# Fitting a helical minibinder to a bacterial ferredoxin

A leucine stands out at this binding site, a hydrophobic side chain with acidic neighbours on both sides. It belongs to the target, a bacterial ferredoxin.

Target sequence: MVKITFITNDNEKVTLEAESGSVMELAVNNNIQGIDGDCGGVCSCATCHVHVDPLFFDKIGEATEIEKDMLELDDNVNEYSRLSCQLQITDDLDGVVLTVAK

Starting binder, 92 residues: NRILREHDRPFQKLKREAKGIIFQMKTVNRQIKFLENMLRSGKVSGKKARLIRAVLRELYKEFRELVIKLAAMFPILVRMKRTREMLIELFN

The two are predicted to dock like this:
């Protein structure tokens, strides 16, 4: 139902469909390179870091202070950075493009 | 300001340590994924497969230890960052 496109470190585009769950869950279940998520979805490890396409940034809502604090501990952080474990799949994400932060 | 600098030094030290842990977690995770893919390929059997599984067990342990370490450090970093922000506001 909801189409989500991942751009990997090799600039490959992978478009997946899902109805619910977290964006990280979708990526891990479909073996998206660079989104490893193996902290059980806990916002404590930054292994699920993505950059959100600026066109969708306003739709997905702002990161919480805890998420922002964790992102600061990772490299390649910019104003569009989010932890994919904190992005829930809803219709607002239909057509979103996410780039693996690496 | 000496008070701010005295707070900032241990904060930056702990922050550097946490960043190093995240880098190590990413490195260990890449190694895990590489070995897991080798097993999934079906091209590895017998003694080599047993060795890969033994290495994976150790890598999983290493990753869990890094997760625990980071989880212990993170609340401390959050508190120190907030204190630092308050000190900046007070003296600026």
């Amino acid at each position: 139902m909801v189409k989500i496109t991942f751009i990997t470190n090799d600039n490959e585009k992978v478009t997946l469909e899902a109805e619910s769950g977290s964006v990280m869950e979708l990526a891990v279940n479909n073996n998206i390179q660079g989104i490893d998520g193996d902290c059980g979805g806990v916002c404590s490890c930054a292994t699920c870091h993505v950059h959100v396409d600026p066109l969708f940034f306003d739709k997905i809502g702002e990161a919480t202070e805890i998420e922002k604090d964790m992102l600061e501990l990772d490299d390649n952080v910019n104003e569009y950075s989010r932890l994919s474990c904190q992005l829930q799949i809803t219709d607002d994400l239909d057509g979103v493009v996410l780039t693996v932060a690496k | 300001n000496r008070i701010l600098r005295e707070h900032d030094r241990p904060f930056q030290k702990l922050k550097r340590e946490a960043k190093g842990i995240i880098f190590q977690m990413k490195t260990v995770n890449r190694q895990i994924k590489f070995l897991e893919n080798m097993l999934r390929s079906g091209k590895v059997s017998g003694k080599k497969a047993r060795l890969i599984r033994a290495v994976l067990r150790e890598l999983y342990k290493e990753f869990r230890e890094l997760v625990i370490k980071l989880a212990a450090m993170f609340p401390i970093l959050v508190r120190m960052k907030r204190t630092r922000e308050m000190l900046i506001e007070l003296f600026n």

That leucine is the target's Leu73, and the binder faces it with two helices. All structures and binding outcomes here are computational estimates, and none has been measured. Each mutant carries one binder substitution and is compared with the parent sequence, the best design up to that point.

## 1. Mutant R82Y

Q: Does the binder attach to the target better after R82Y?

A: No, it is predicted to attach less well. The binder's Arg82, on helix 2, only grazes target Asp69, yet with tyrosine the binder cannot be placed reliably. A positive charge may help near this acidic patch even without close contact.

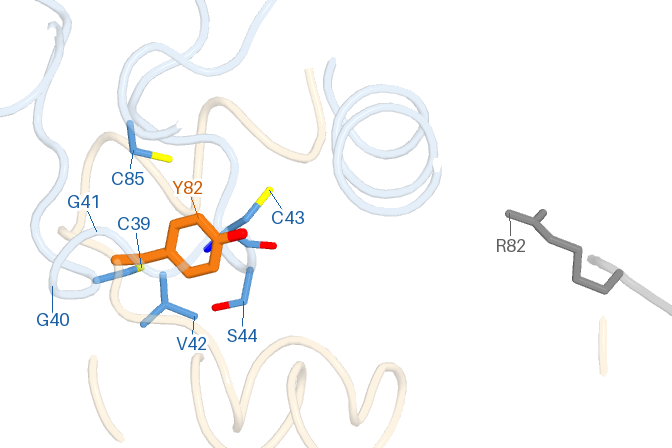
R82Y overlaid on the parent's pose, with the old side chain gray, the new one orange, and target residues including Cys39, Val42, Cys43 and Ser44 blue. The close-ups each come from a single predicted structure, whose polar contacts are dashed; the discussion ignores those that don't recur across predictions.

## 2. Mutant R82E

Q: What does R82E do to affinity for the target?

A: It lowers predicted affinity. Glutamate reverses the charge beside target Asp69, and no dependable binding arrangement emerges. Repulsion is plausible, but neutral tyrosine also does worse, so losing arginine may be the shared cause.

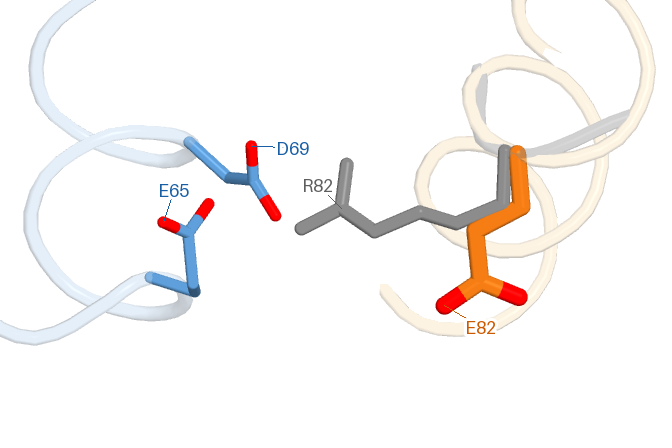
R82E overlaid on the parent's pose, with target Glu65 and Asp69.

## 3. Mutant K19F

Q: Is the K19F mutant predicted to bind more strongly?

A: No, it appears to bind more weakly. Lys19, on binder helix 1, rests against target Leu73. Phenylalanine might seem a natural partner for leucine, but the mutant's placement is uncertain. Lysine probably suits this spot by offering both a hydrocarbon stem and a charge that complements the surrounding acids.

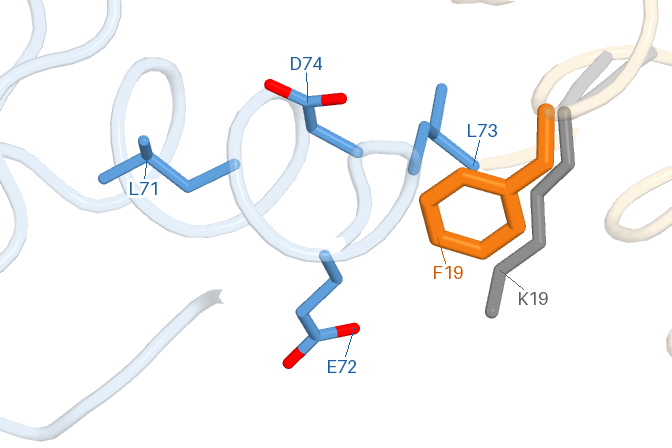
K19F overlaid on the parent's pose, with target Leu71, Glu72, Leu73 and Asp74.

## 4. Mutant T83V

Q: Is T83V worth pursuing for binding?

A: Not for binding, which is predicted to stay about the same. Neither threonine nor valine at this helix 2 position keeps contact with the target. Elsewhere, binder Lys15 meets target Leu73 and binder Leu70 meets target Cys45, without evident benefit. The parent sequence stays.

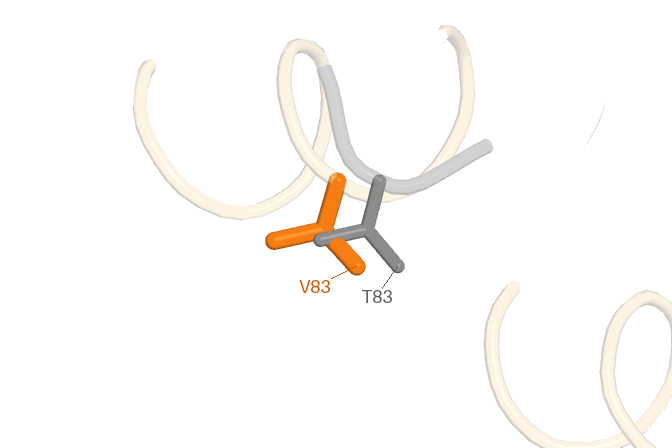
T83V, with no target residue near enough to draw.

## 5. Mutant N37L

Q: Does N37L give better affinity than the parent sequence has?

A: No, computed affinity is about equal. This helix 1 position has no lasting target contact as either asparagine or leucine, so the added hydrophobic surface presumably finds nothing to cover. The substitution is not kept.

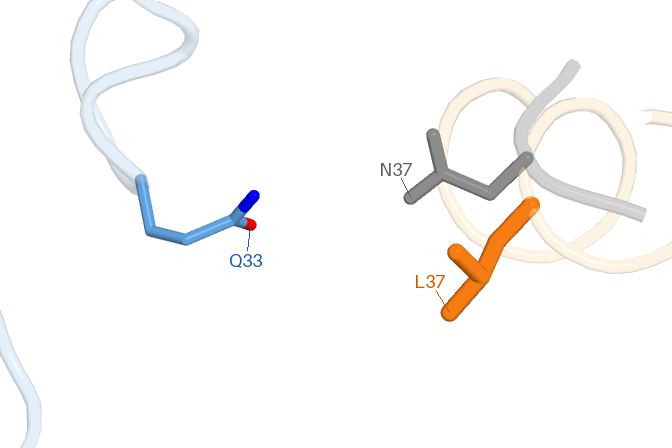
N37L, with target Gln33.

## 6. Mutant K15I

Q: After K15I, does the binder hold the target better?

A: No, its predicted hold is weaker. Binder Lys15, on helix 1, just brushes target Glu72 and Leu73. Isoleucine is branched and uncharged, and with it the modelled complex is unreliable. Lost attraction to the target's glutamate could be responsible.

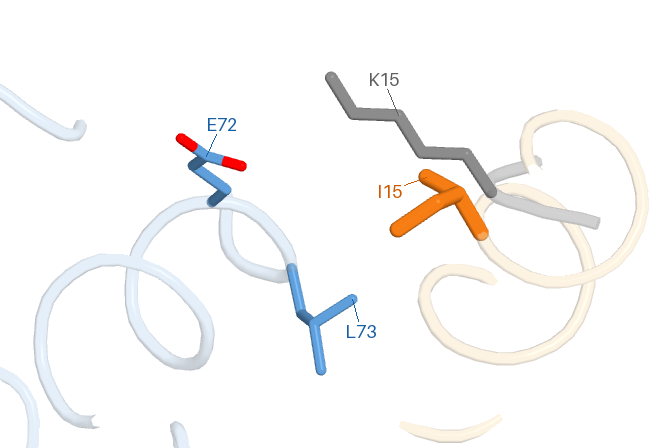
K15I, with target Glu72 and Leu73.

## 7. Mutant F74Y

Q: How does F74Y affect affinity?

A: It lowers the expected affinity. Phe74, on binder helix 2, nestles among target Ile66, Asp69, Met70 and Leu73. Tyrosine adds only a hydroxyl, yet leaves the binder without a trustworthy position. Burying that polar group in a largely hydrophobic patch is probably costly.

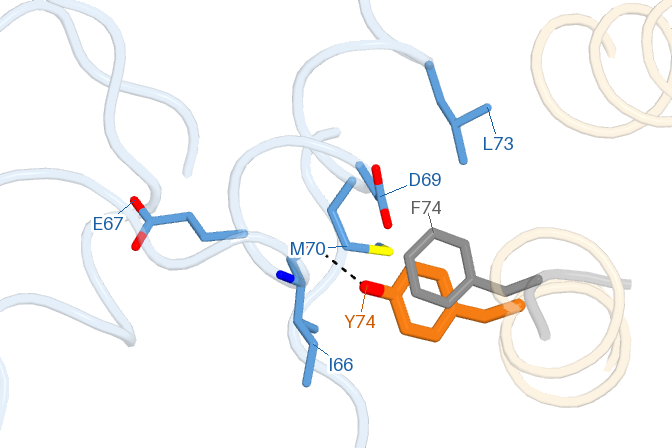
F74Y, with target Ile66, Glu67, Asp69, Met70 and Leu73.

## 8. Mutant K15Y

Q: Is K15Y predicted to strengthen binding?

A: No, predicted binding weakens. Tyrosine replaces the lysine that lightly touches target Glu72 and Leu73, and its own contacts cannot be read with confidence. An aliphatic and an aromatic replacement both fall short, which suggests that lysine's charge or flexibility matters.

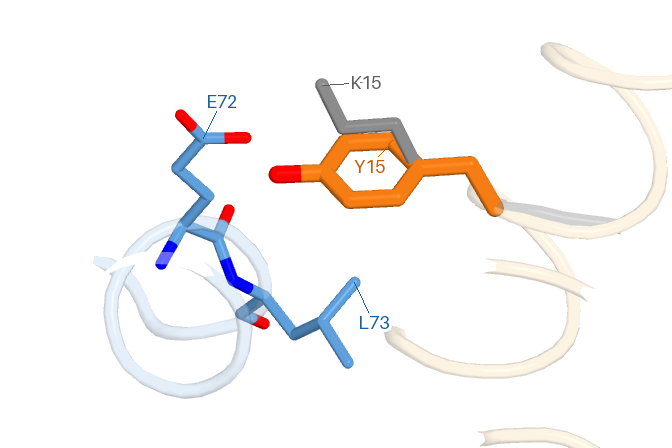
K15Y overlaid on the parent's pose, with target Glu72 and Leu73.

## 9. Mutant K26R

Q: Is the K26R mutant worth taking further?

A: No, it is predicted to bind worse. Binder Lys26, on helix 1, forms a salt bridge with target Asp74. Arginine keeps the charge, but the mutant finds no convincing fit. Its broader, flat tip may not suit the geometry of this pairing.

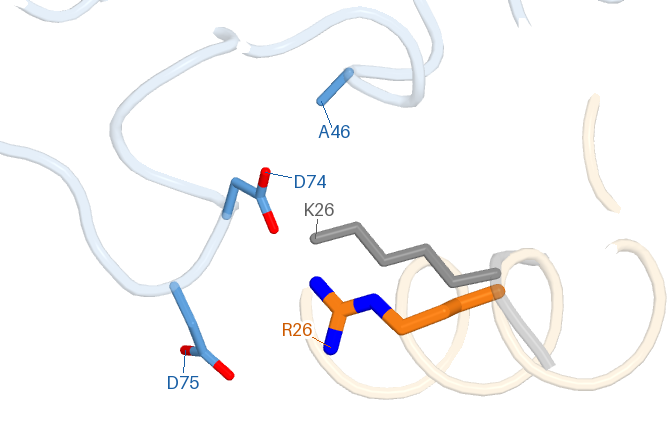
K26R overlaid on the parent's pose, with target Ala46, Asp74 and Asp75.

## 10. Mutant K81N

Q: Does K81N improve on the affinity of the parent sequence?

A: No, modelled affinity is poorer. Lys81, on binder helix 2, makes salt bridges with target Asp69 and Glu72. How the mutant sits is unclear, but a short, neutral asparagine cannot form those bridges, which likely explains the decline.

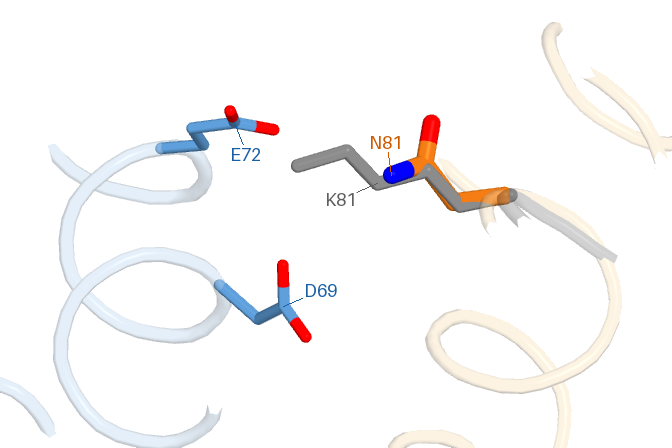
K81N overlaid on the parent's pose, with target Asp69 and Glu72.

## 11. Mutant K33W

Q: Does the binder attach better with K33W?

A: Yes, it is predicted to attach better. Binder Lys33, on helix 1, scarcely reaches target Asp36, whereas tryptophan lies against Gln33 in a target loop. Binder Lys19 also gains a salt bridge with target Asp75. The broad ring seems to supply packing where the charge contributes little. K33W is carried forward.

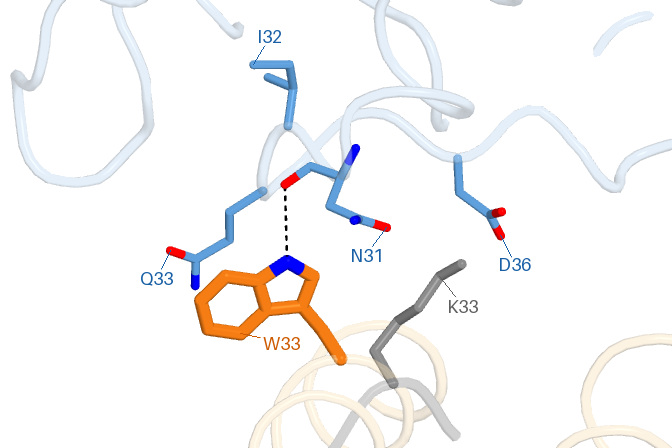
K33W, with target Asn31, Ile32, Gln33 and Asp36.

## 12. Mutant I22V

Q: What does I22V do to affinity?

A: It raises predicted affinity. Ile22, on binder helix 1, contacts target Ala46 and Leu73. Valine, one carbon smaller, keeps both and adds target Asp74. Binder Arg40 now meets target Asn31, and binder Leu70 meets target Met70, so the trimmed side chain may let the helices settle closer. I22V joins K33W in the parent sequence.

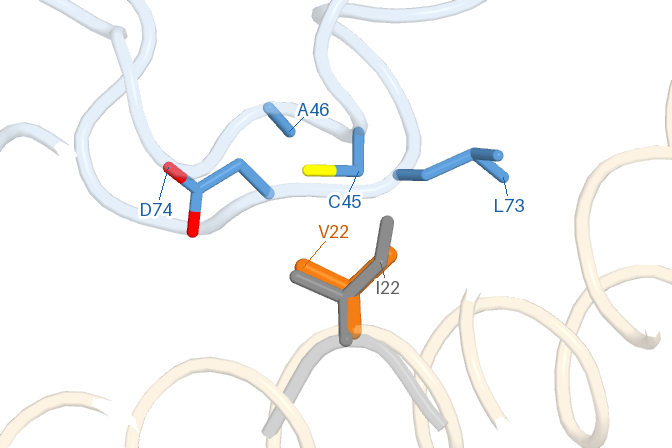
I22V, with target Cys45, Ala46, Leu73 and Asp74.

## 13. Mutant L77F

Q: Is the L77F mutant predicted to bind more strongly?

A: Yes, it appears to. Leu77, on binder helix 2, touches target Leu73, while phenylalanine spreads across target Asp69, Glu72 and Leu73. The ring probably covers this target helix more fully. Binder Lys15 also gains packing against target Glu72, and binder Lys19 a hydrogen bond to the backbone of target Asp74. L77F is kept too.

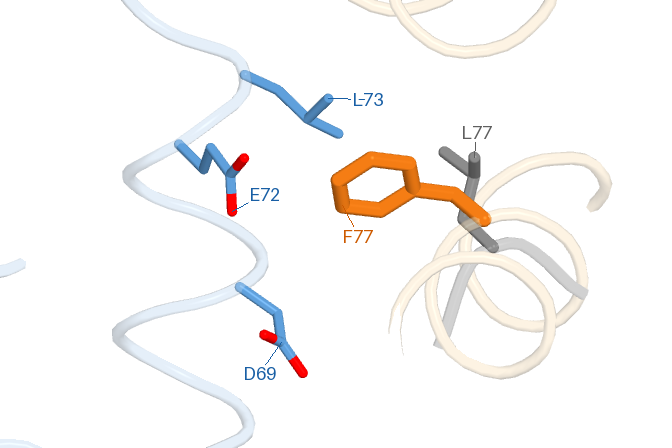
L77F, with target Asp69, Glu72 and Leu73.

## 14. Mutant L70P

Q: Is L70P worth pursuing for binding?

A: No, it is predicted to bind far worse. Binder Leu70 leans on target Met70, and proline keeps no steady contact. Proline also lacks the backbone hydrogen a helix relies on, so it may distort helix 2.

The effects spread. Binder Lys19 loses its hydrogen bond to target Asp74, and binder Arg40 and Phe74 part from target Asn31 and Ile66, respectively. New contacts from binder Asn29, Val67 and Lys81 to target Asp36, Cys39 and Asp69 evidently do not compensate.

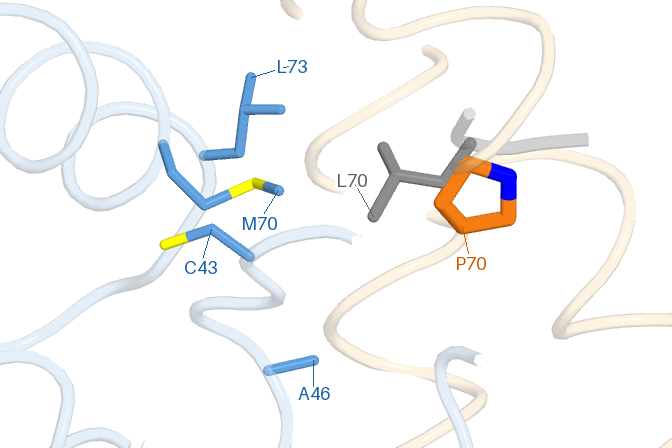
L70P, with target Cys43, Ala46, Met70 and Leu73.

## 15. Mutant A18L

Q: Does A18L give better affinity than the parent sequence has?

A: No, expected affinity is about equal. Binder Ala18, on helix 1, already sits against target Leu73, and leucine keeps that partner without adding another. The extra bulk seems tolerated but unneeded, and alanine stays.

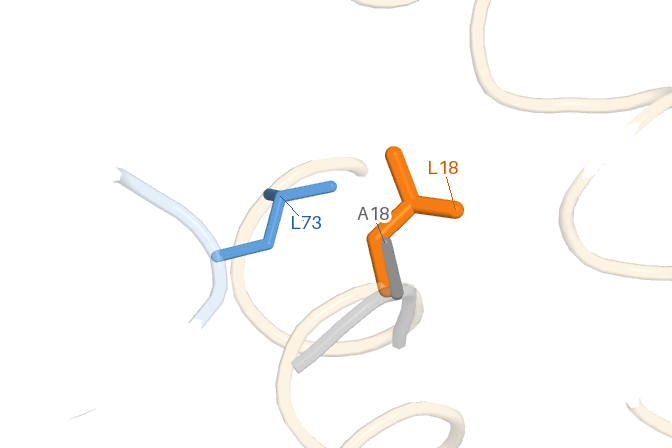
A18L, with target Leu73.

## 16. Mutant R64E

Q: After R64E, does the binder attach better than before?

A: No, it is predicted to attach about as before. Neither arginine nor glutamate at this helix 2 position steadily engages the target, which may be why reversing the charge matters so little. The parent sequence is unchanged.

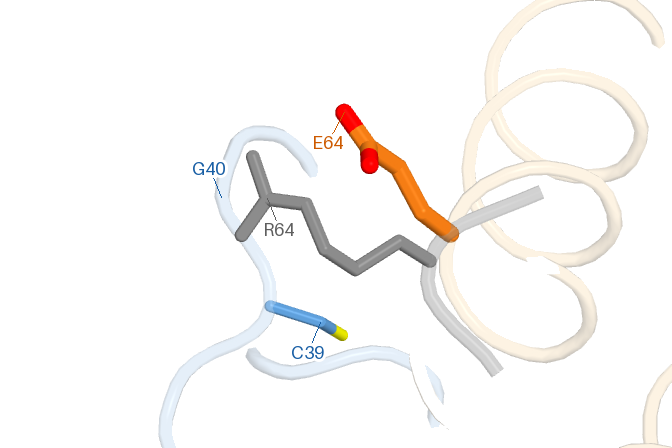
R64E, with target Cys39 and Gly40.

## 17. Mutant R82Y in the current parent sequence

Q: What does R82Y do to affinity alongside I22V, K33W and L77F?

A: It lowers predicted affinity sharply. In this parent sequence, binder Arg82 forms a salt bridge with target Asp69, and tyrosine again yields no reliable complex. The penalty is larger than in the first mutant, plausibly because a glancing contact has become a full charge pair.

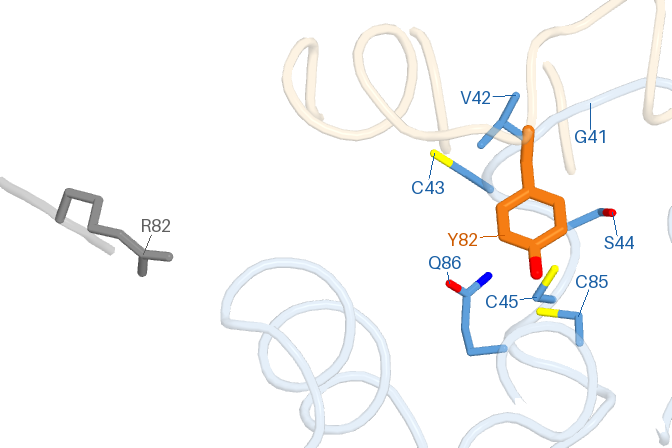
R82Y overlaid on the parent's pose, with target residues including Val42, Cys43, Ser44 and Cys85.

## What the predictions favor

The best design overall combines I22V, K33W and L77F. It is predicted to bind far better than the start, and its interface is modelled with confidence.

Final sequence: NRILREHDRPFQKLKREAKGIVFQMKTVNRQIWFLENMLRSGKVSGKKARLIRAVLRELYKEFRELVIKLAAMFPIFVRMKRTREMLIELFN

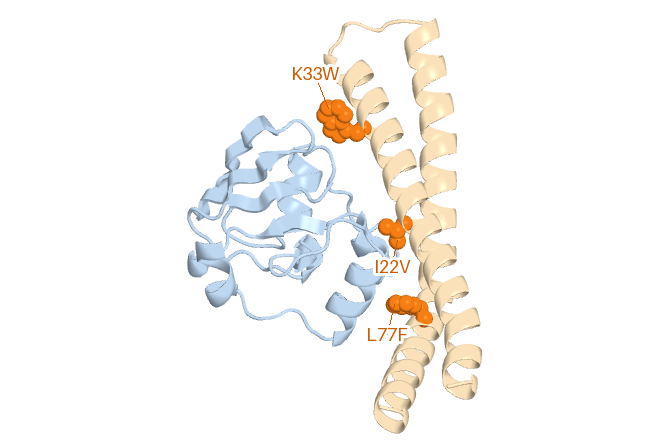
The whole final complex, with the target pale blue, the binder pale orange, and the side chains changed by I22V, K33W and L77F as orange spheres.

The predictions favor a closely fitted hydrophobic centre around target Leu73. On the binder, alanine suffices at 18, valine does better than isoleucine at 22, and phenylalanine is preferred at both 74 and 77. Binder Leu70 extends this surface over target Met70. Further along helix 1, binder Trp33 lays a large ring against target Gln33 and hydrogen bonds to the backbone of target Asn31.

Around that centre, they favor positive side chains paired with the target's acids. Binder Lys15 pairs with target Glu72, binder Lys19 with target Asp75, and binder Lys26 with target Asp74. On helix 2, binder Lys81 bridges target Asp69 and Glu72, while binder Arg82 also engages target Asp69.

The predictions argue against neutralizing or reversing these charges, swapping lysine for arginine at binder position 26, adding a hydroxyl at 74, or placing proline at 70. The substitutions tried at 37, 64 and 83, which lack steady target contact, make little computed difference. This target appears to reward intact helices, carefully sized nonpolar side chains over its leucine, and a positive rim to meet the acids around it.